Student: A strand tryptophan in this bacterial FHA domain-containing protein meets both chains of an antibody Fv. What belongs around it?

The target: MSNEPRLPTLVNQATGERYVLNDPSIKMGRADDNQVILPDDGYASASHARIFWDNGIWWIEDLGSSNGTSVNDQLLTKPHQLAPLDVIKVGRTFFRIE

The starting Fv: VH: QVQLVESGGGVVRPGRSLRLSCAASGFTFSDYSMNWVRQAPGKGLEWVAYINPDGSRKYYRDSVKGRFTISRDDSKNTLYLQMNSLRTEDTAVYYCARYLNKGSGDTYGFLNMDVWGLGTTVTVSS VL: DIVMTQSPLSLSVTPGEPASISCRSSQSLEYLAGENFLDWYLQKPGHSPQLLIYLASYRASGVPDRFSGSGSGTEYTLKISRVEAEDVGVYYCMQSLRYPLTFGQGTKLEIK

Tutor: Every structure and binding effect here is computed, not measured. Numbering is sequential along each chain. HC and LC mark the antibody's heavy and light chain residues; unmarked residues are the target's. Each variant is compared with the template, the best design so far.

Student: LC Tyr31 touches Ile57, Leu82 and Pro84 and hydrogen-bonds to the backbone of Trp58 and Leu82. What about LC tyrosine 31 to phenylalanine?

Tutor: That is predicted to be very harmful, and no reliable pose emerges. Phenylalanine lacks only the hydroxyl, so those hydrogen bonds probably matter.

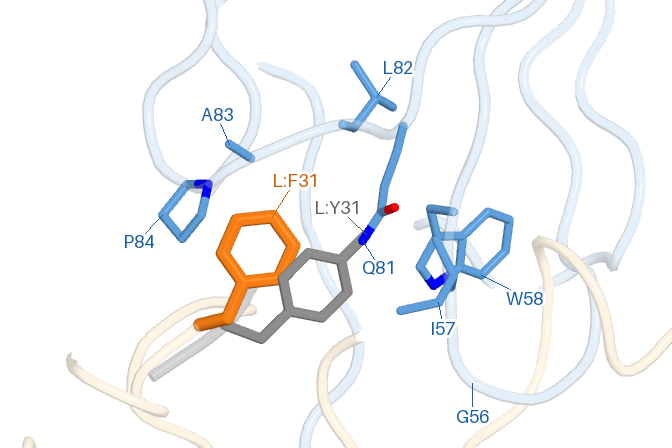
LC tyrosine 31 (gray) to phenylalanine (orange), overlaid on the template pose, with target residues including Trp58 and Leu82 in blue. Here and below, any dashes link polar atoms that lie close in one sampled model; a bond that most other predictions lack is treated as absent in the text.

Student: And LC tyrosine 31 to glutamine, with HC threonine 107 to serine, where the threonine has no steady contact?

Tutor: The pair is disfavored by the calculation, with no dependable pose. Glutamine can hydrogen-bond but may miss the ring's rigidity and reach, though the swaps aren't separated.

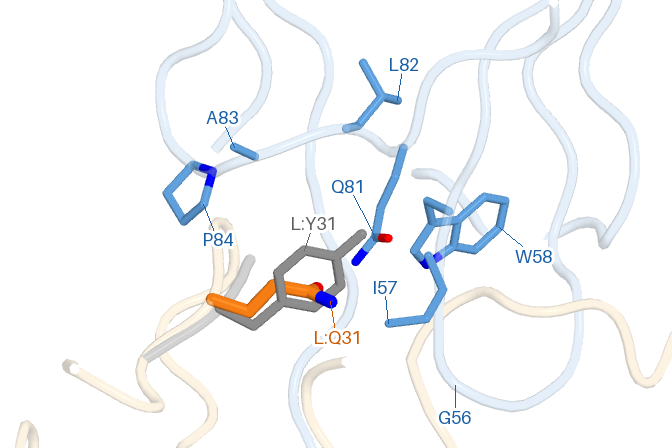
LC tyrosine 31 to glutamine, overlaid on the template pose near Trp58 and Leu82.

Student: LC Glu30 only grazes Pro84. How does LC glutamate 30 to phenylalanine fare?

Tutor: It is predicted to be helpful and enters the template. The new ring rests against Pro84, whose nonpolar surface likely suits it better than a carboxylate.

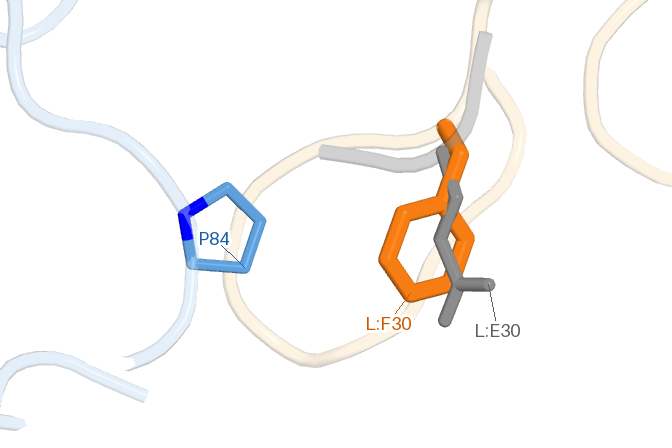
LC glutamate 30 to phenylalanine, beside Pro84.

Student: In the framework, LC Tyr54 lies against Pro5. What about LC tyrosine 54 to leucine?

Tutor: The calculation favors it, so it stays. Leucine keeps the Pro5 contact, and HC Tyr108 gains a hydrogen bond to the Asn22 backbone. A smaller nonpolar side chain may let the interface settle better.

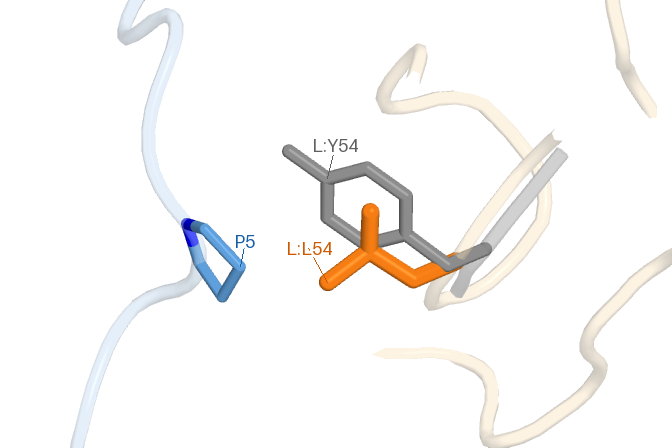
LC tyrosine 54 to leucine, beside Pro5.

Student: HC Tyr108 now sits among Leu7, Pro24, Trp53 and Trp58, and hydrogen-bonds to the backbone of Asn22 and Asp23. Suppose the swap is HC tyrosine 108 to asparagine?

Tutor: That is strongly disfavored, leaving the pose uncertain. Asparagine is presumably too short and polar to cover that surface and reach the backbone.

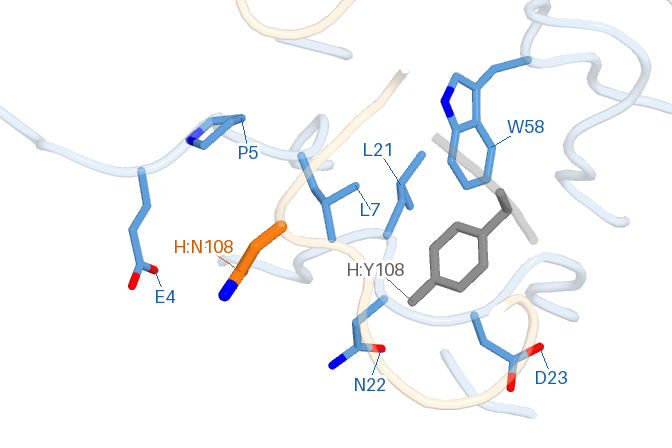
HC tyrosine 108 to asparagine, overlaid on the template pose near Leu7, Asn22 and Trp58.

Student: What about HC tyrosine 99 to threonine with HC threonine 107 to serine? The tyrosine has no steady contact, and the threonine brushes Trp53.

Tutor: Together they are predicted to be very helpful, and both carry forward. Neither new residue steadily touches the target, but HC Lys102 gains a salt bridge to Glu4. CDR-H3 may sit differently; neither swap can be credited alone.

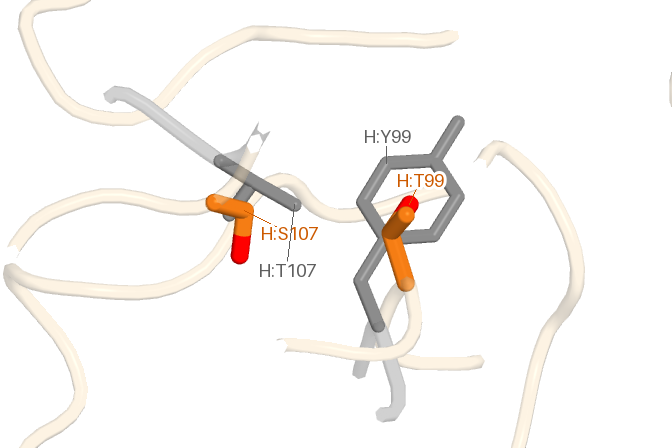
HC tyrosine 99 to threonine and HC threonine 107 to serine, with no target residue near enough to draw.

Student: HC Gly109 skims Leu7, Trp53 and Trp58, while LC Leu54 meets Pro5. How about HC glycine 109 to leucine with LC leucine 54 to isoleucine?

Tutor: The calculation strongly disfavors them. HC Leu109 contacts both tryptophans and their neighbors, but LC Ile54 hardly reaches Pro5. The Glu4 salt bridge goes, as do HC Tyr108's Leu7 contact and Asn22 bond, despite new hydrogen bonds elsewhere. Added bulk may displace CDR-H3, though either swap could be responsible.

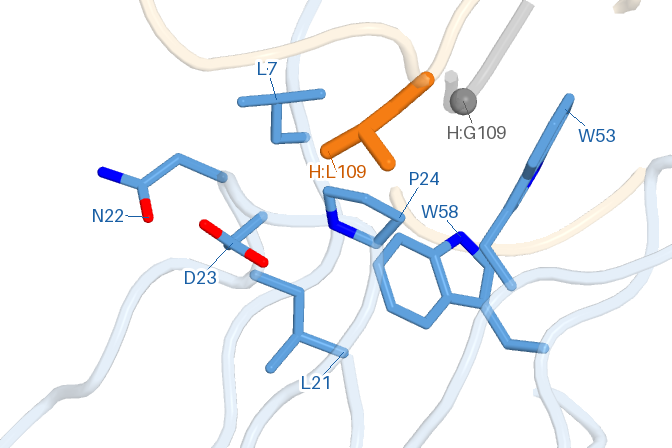
HC glycine 109 to leucine, near Leu7, Trp53 and Trp58.

Student: LC Leu32 nestles among Pro8, Trp58, Ala83, Pro84 and Ile97. What does LC leucine 32 to phenylalanine do?

Tutor: It is predicted to be very harmful, with no trustworthy pose. This nonpolar pocket probably cannot fit the larger, flat ring.

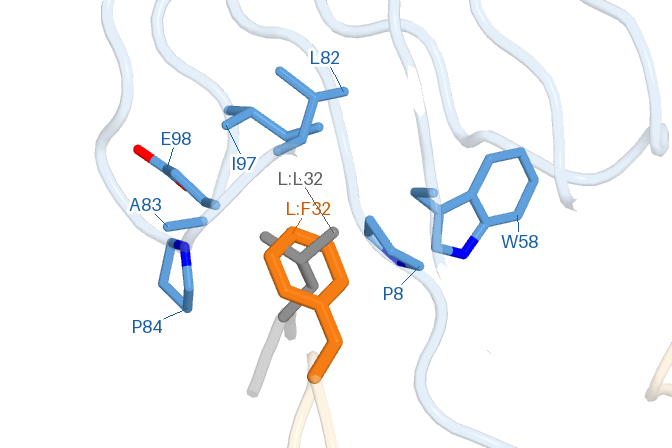
LC leucine 32 to phenylalanine, among Pro8, Trp58 and Ile97.

Student: HC Lys102 forms a salt bridge with Glu4, and LC Glu35 with Arg6, whose backbone it also bonds. What about HC lysine 102 to aspartate plus LC glutamate 35 to leucine?

Tutor: The pair is heavily disfavored, and its placement is unresolved. Aspartate may repel Glu4, and leucine cannot pair with Arg6, but their shares are unknown.

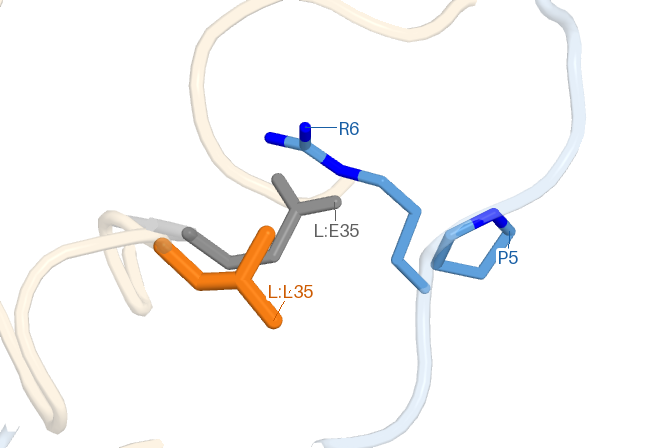
LC glutamate 35 to leucine, overlaid on the template pose near Pro5 and Arg6.

Student: LC Tyr31 still touches Pro84 and bonds to Trp58 and Leu82. And LC tyrosine 31 to methionine?

Tutor: Very harmful, by prediction, with no clear pose. A flexible nonpolar chain apparently cannot replace the ring and hydroxyl.

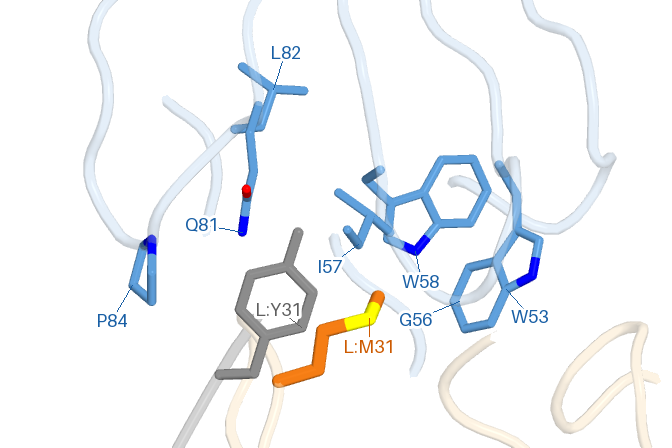
LC tyrosine 31 to methionine, near Trp58, Leu82 and Pro84.

Student: HC Leu100 lacks steady contact, and LC Tyr99 leans on Asn55. How do HC leucine 100 to tyrosine and LC tyrosine 99 to histidine fare?

Tutor: They are favored, and both join the template. HC Tyr100 reaches Pro5, LC His99 hydrogen-bonds to Asn55, and HC Lys102 trades its Glu4 salt bridge for a bond to the Pro5 backbone. Either swap could explain the gain.

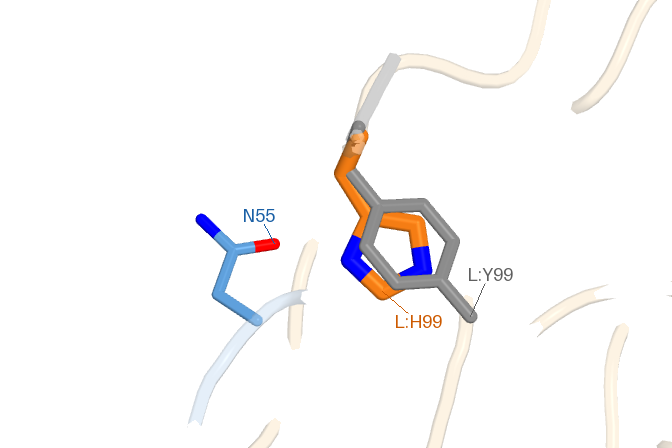
LC tyrosine 99 to histidine, beside Asn55.

Student: HC Leu111 contacts Trp53 and Gly56, and LC Tyr31 retains its backbone bonds. What about HC leucine 111 to tryptophan with LC tyrosine 31 to tryptophan?

Tutor: The calculation strongly disfavors this and finds no convincing pose. Either large ring might crowd the site, and losing the hydroxyl could be enough by itself.

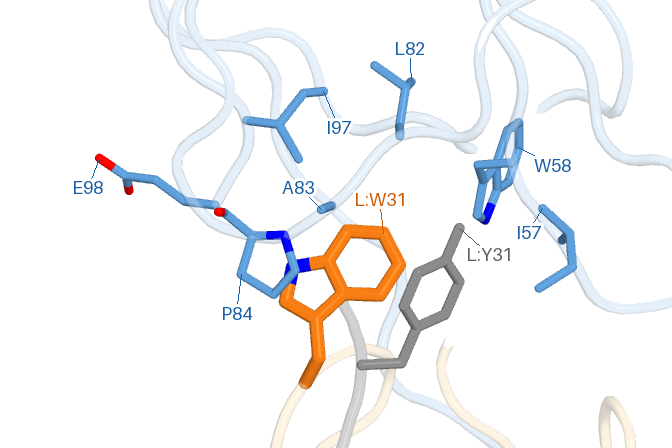
LC tyrosine 31 to tryptophan, near Ile57, Trp58 and Leu82.

Student: LC Glu35 holds Arg6, while LC Leu97 brushes Asn55 and Gly56. And LC glutamate 35 to aspartate with LC leucine 97 to alanine?

Tutor: That is predicted to be very harmful, with the pose in doubt. Aspartate keeps the charge but may fall short of Arg6; the alanine could also contribute.

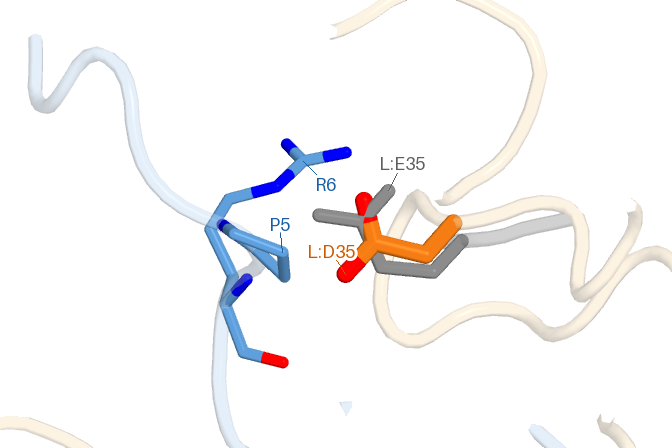
LC glutamate 35 to aspartate, overlaid on the template pose near Pro5 and Arg6.

Student: LC Leu54 still rests on Pro5. What about LC leucine 54 to aspartate?

Tutor: It is strongly disfavored. The aspartate hydrogen-bonds to Asn3 and the pose shifts: HC Tyr100 leaves Pro5, and HC Arg57 loses its salt bridge to target Asp54 and nears the like-charged Arg50. Pro5 seems to prefer a nonpolar partner here.

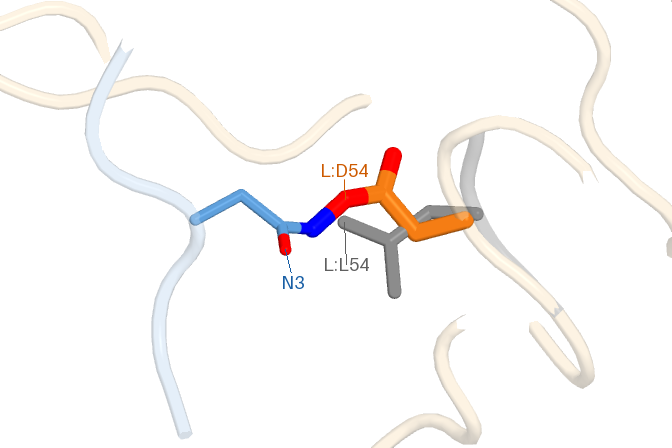
LC leucine 54 to aspartate near Asn3, with the template overlaid on the new pose.

Student: HC Gly109 lightly touches Trp53 and Trp58. How about HC glycine 109 to arginine?

Tutor: It is predicted to be very harmful. Arginine lies against Trp53, but HC Tyr108 loses its bonds to the Asn22 and Asp23 backbone. As with leucine here, a side chain appears to unseat the neighboring tyrosine.

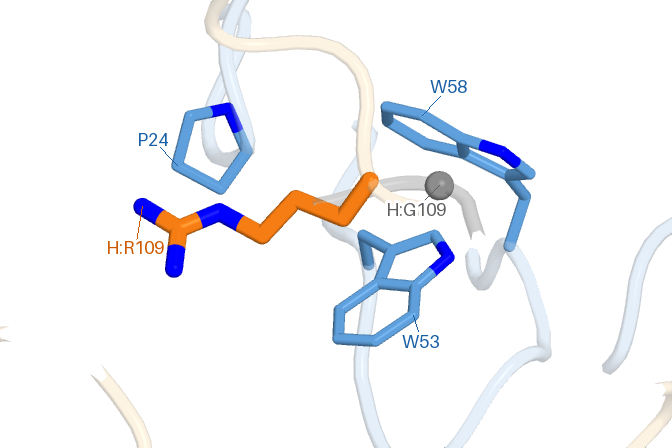
HC glycine 109 to arginine, near Pro24, Trp53 and Trp58.

Student: LC Arg98 grazes Asn55. What does LC arginine 98 to histidine do?

Tutor: It is predicted to be harmless but no better, so the template stands. Histidine also just skims Asn55, and contacts gained elsewhere bring no clear benefit. The position seems peripheral.

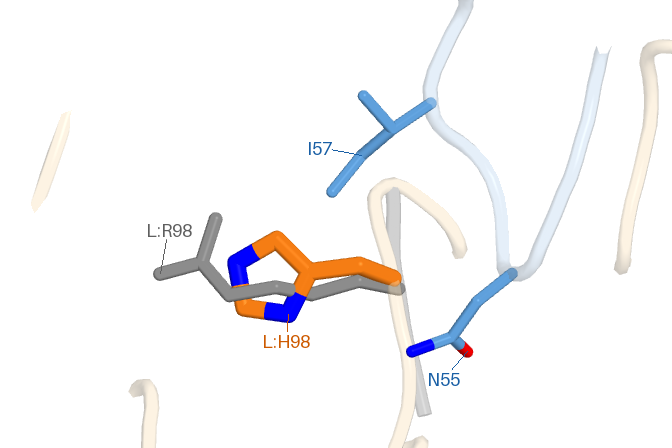
LC arginine 98 to histidine, near Asn55 and Ile57.

Student: Which design comes out best overall?

Tutor: The one carrying HC Thr99, HC Tyr100, HC Ser107, LC Phe30, LC Leu54 and LC His99, which the calculation strongly favors over the start.

Its sequence: VH: QVQLVESGGGVVRPGRSLRLSCAASGFTFSDYSMNWVRQAPGKGLEWVAYINPDGSRKYYRDSVKGRFTISRDDSKNTLYLQMNSLRTEDTAVYYCARTYNKGSGDSYGFLNMDVWGLGTTVTVSS VL: DIVMTQSPLSLSVTPGEPASISCRSSQSLFYLAGENFLDWYLQKPGHSPQLLILLASYRASGVPDRFSGSGSGTEYTLKISRVEAEDVGVYYCMQSLRHPLTFGQGTKLEIK

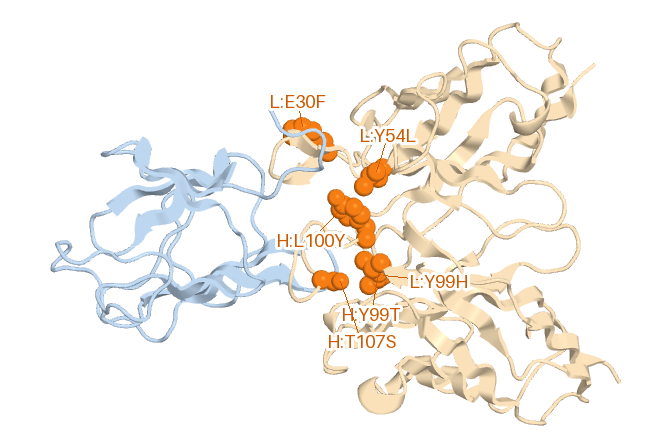
The whole final complex, with the target pale blue, the binder pale orange and side chains that differ from the start as orange spheres.

Student: So what does this target want from a binder?

Tutor: The predictions favor tyrosines at LC 31 and HC 108, covering nonpolar surface while hydrogen-bonding to target backbone. They favor LC Leu32 in the pocket by Trp58, an aromatic LC 30 against Pro84, and leucine at LC 54 against Pro5. From paired swaps, and so less certainly, they favor LC Glu35 at Arg6, LC His99 at Asn55, HC Tyr100 at Pro5, and small polar residues at HC 99 and HC 107.

They disfavor replacing either anchoring tyrosine, enlarging LC Leu32 or HC Gly109, and putting a negative charge at LC 54. Added contacts are not expected to pay when they cost those tyrosines their backbone bonds.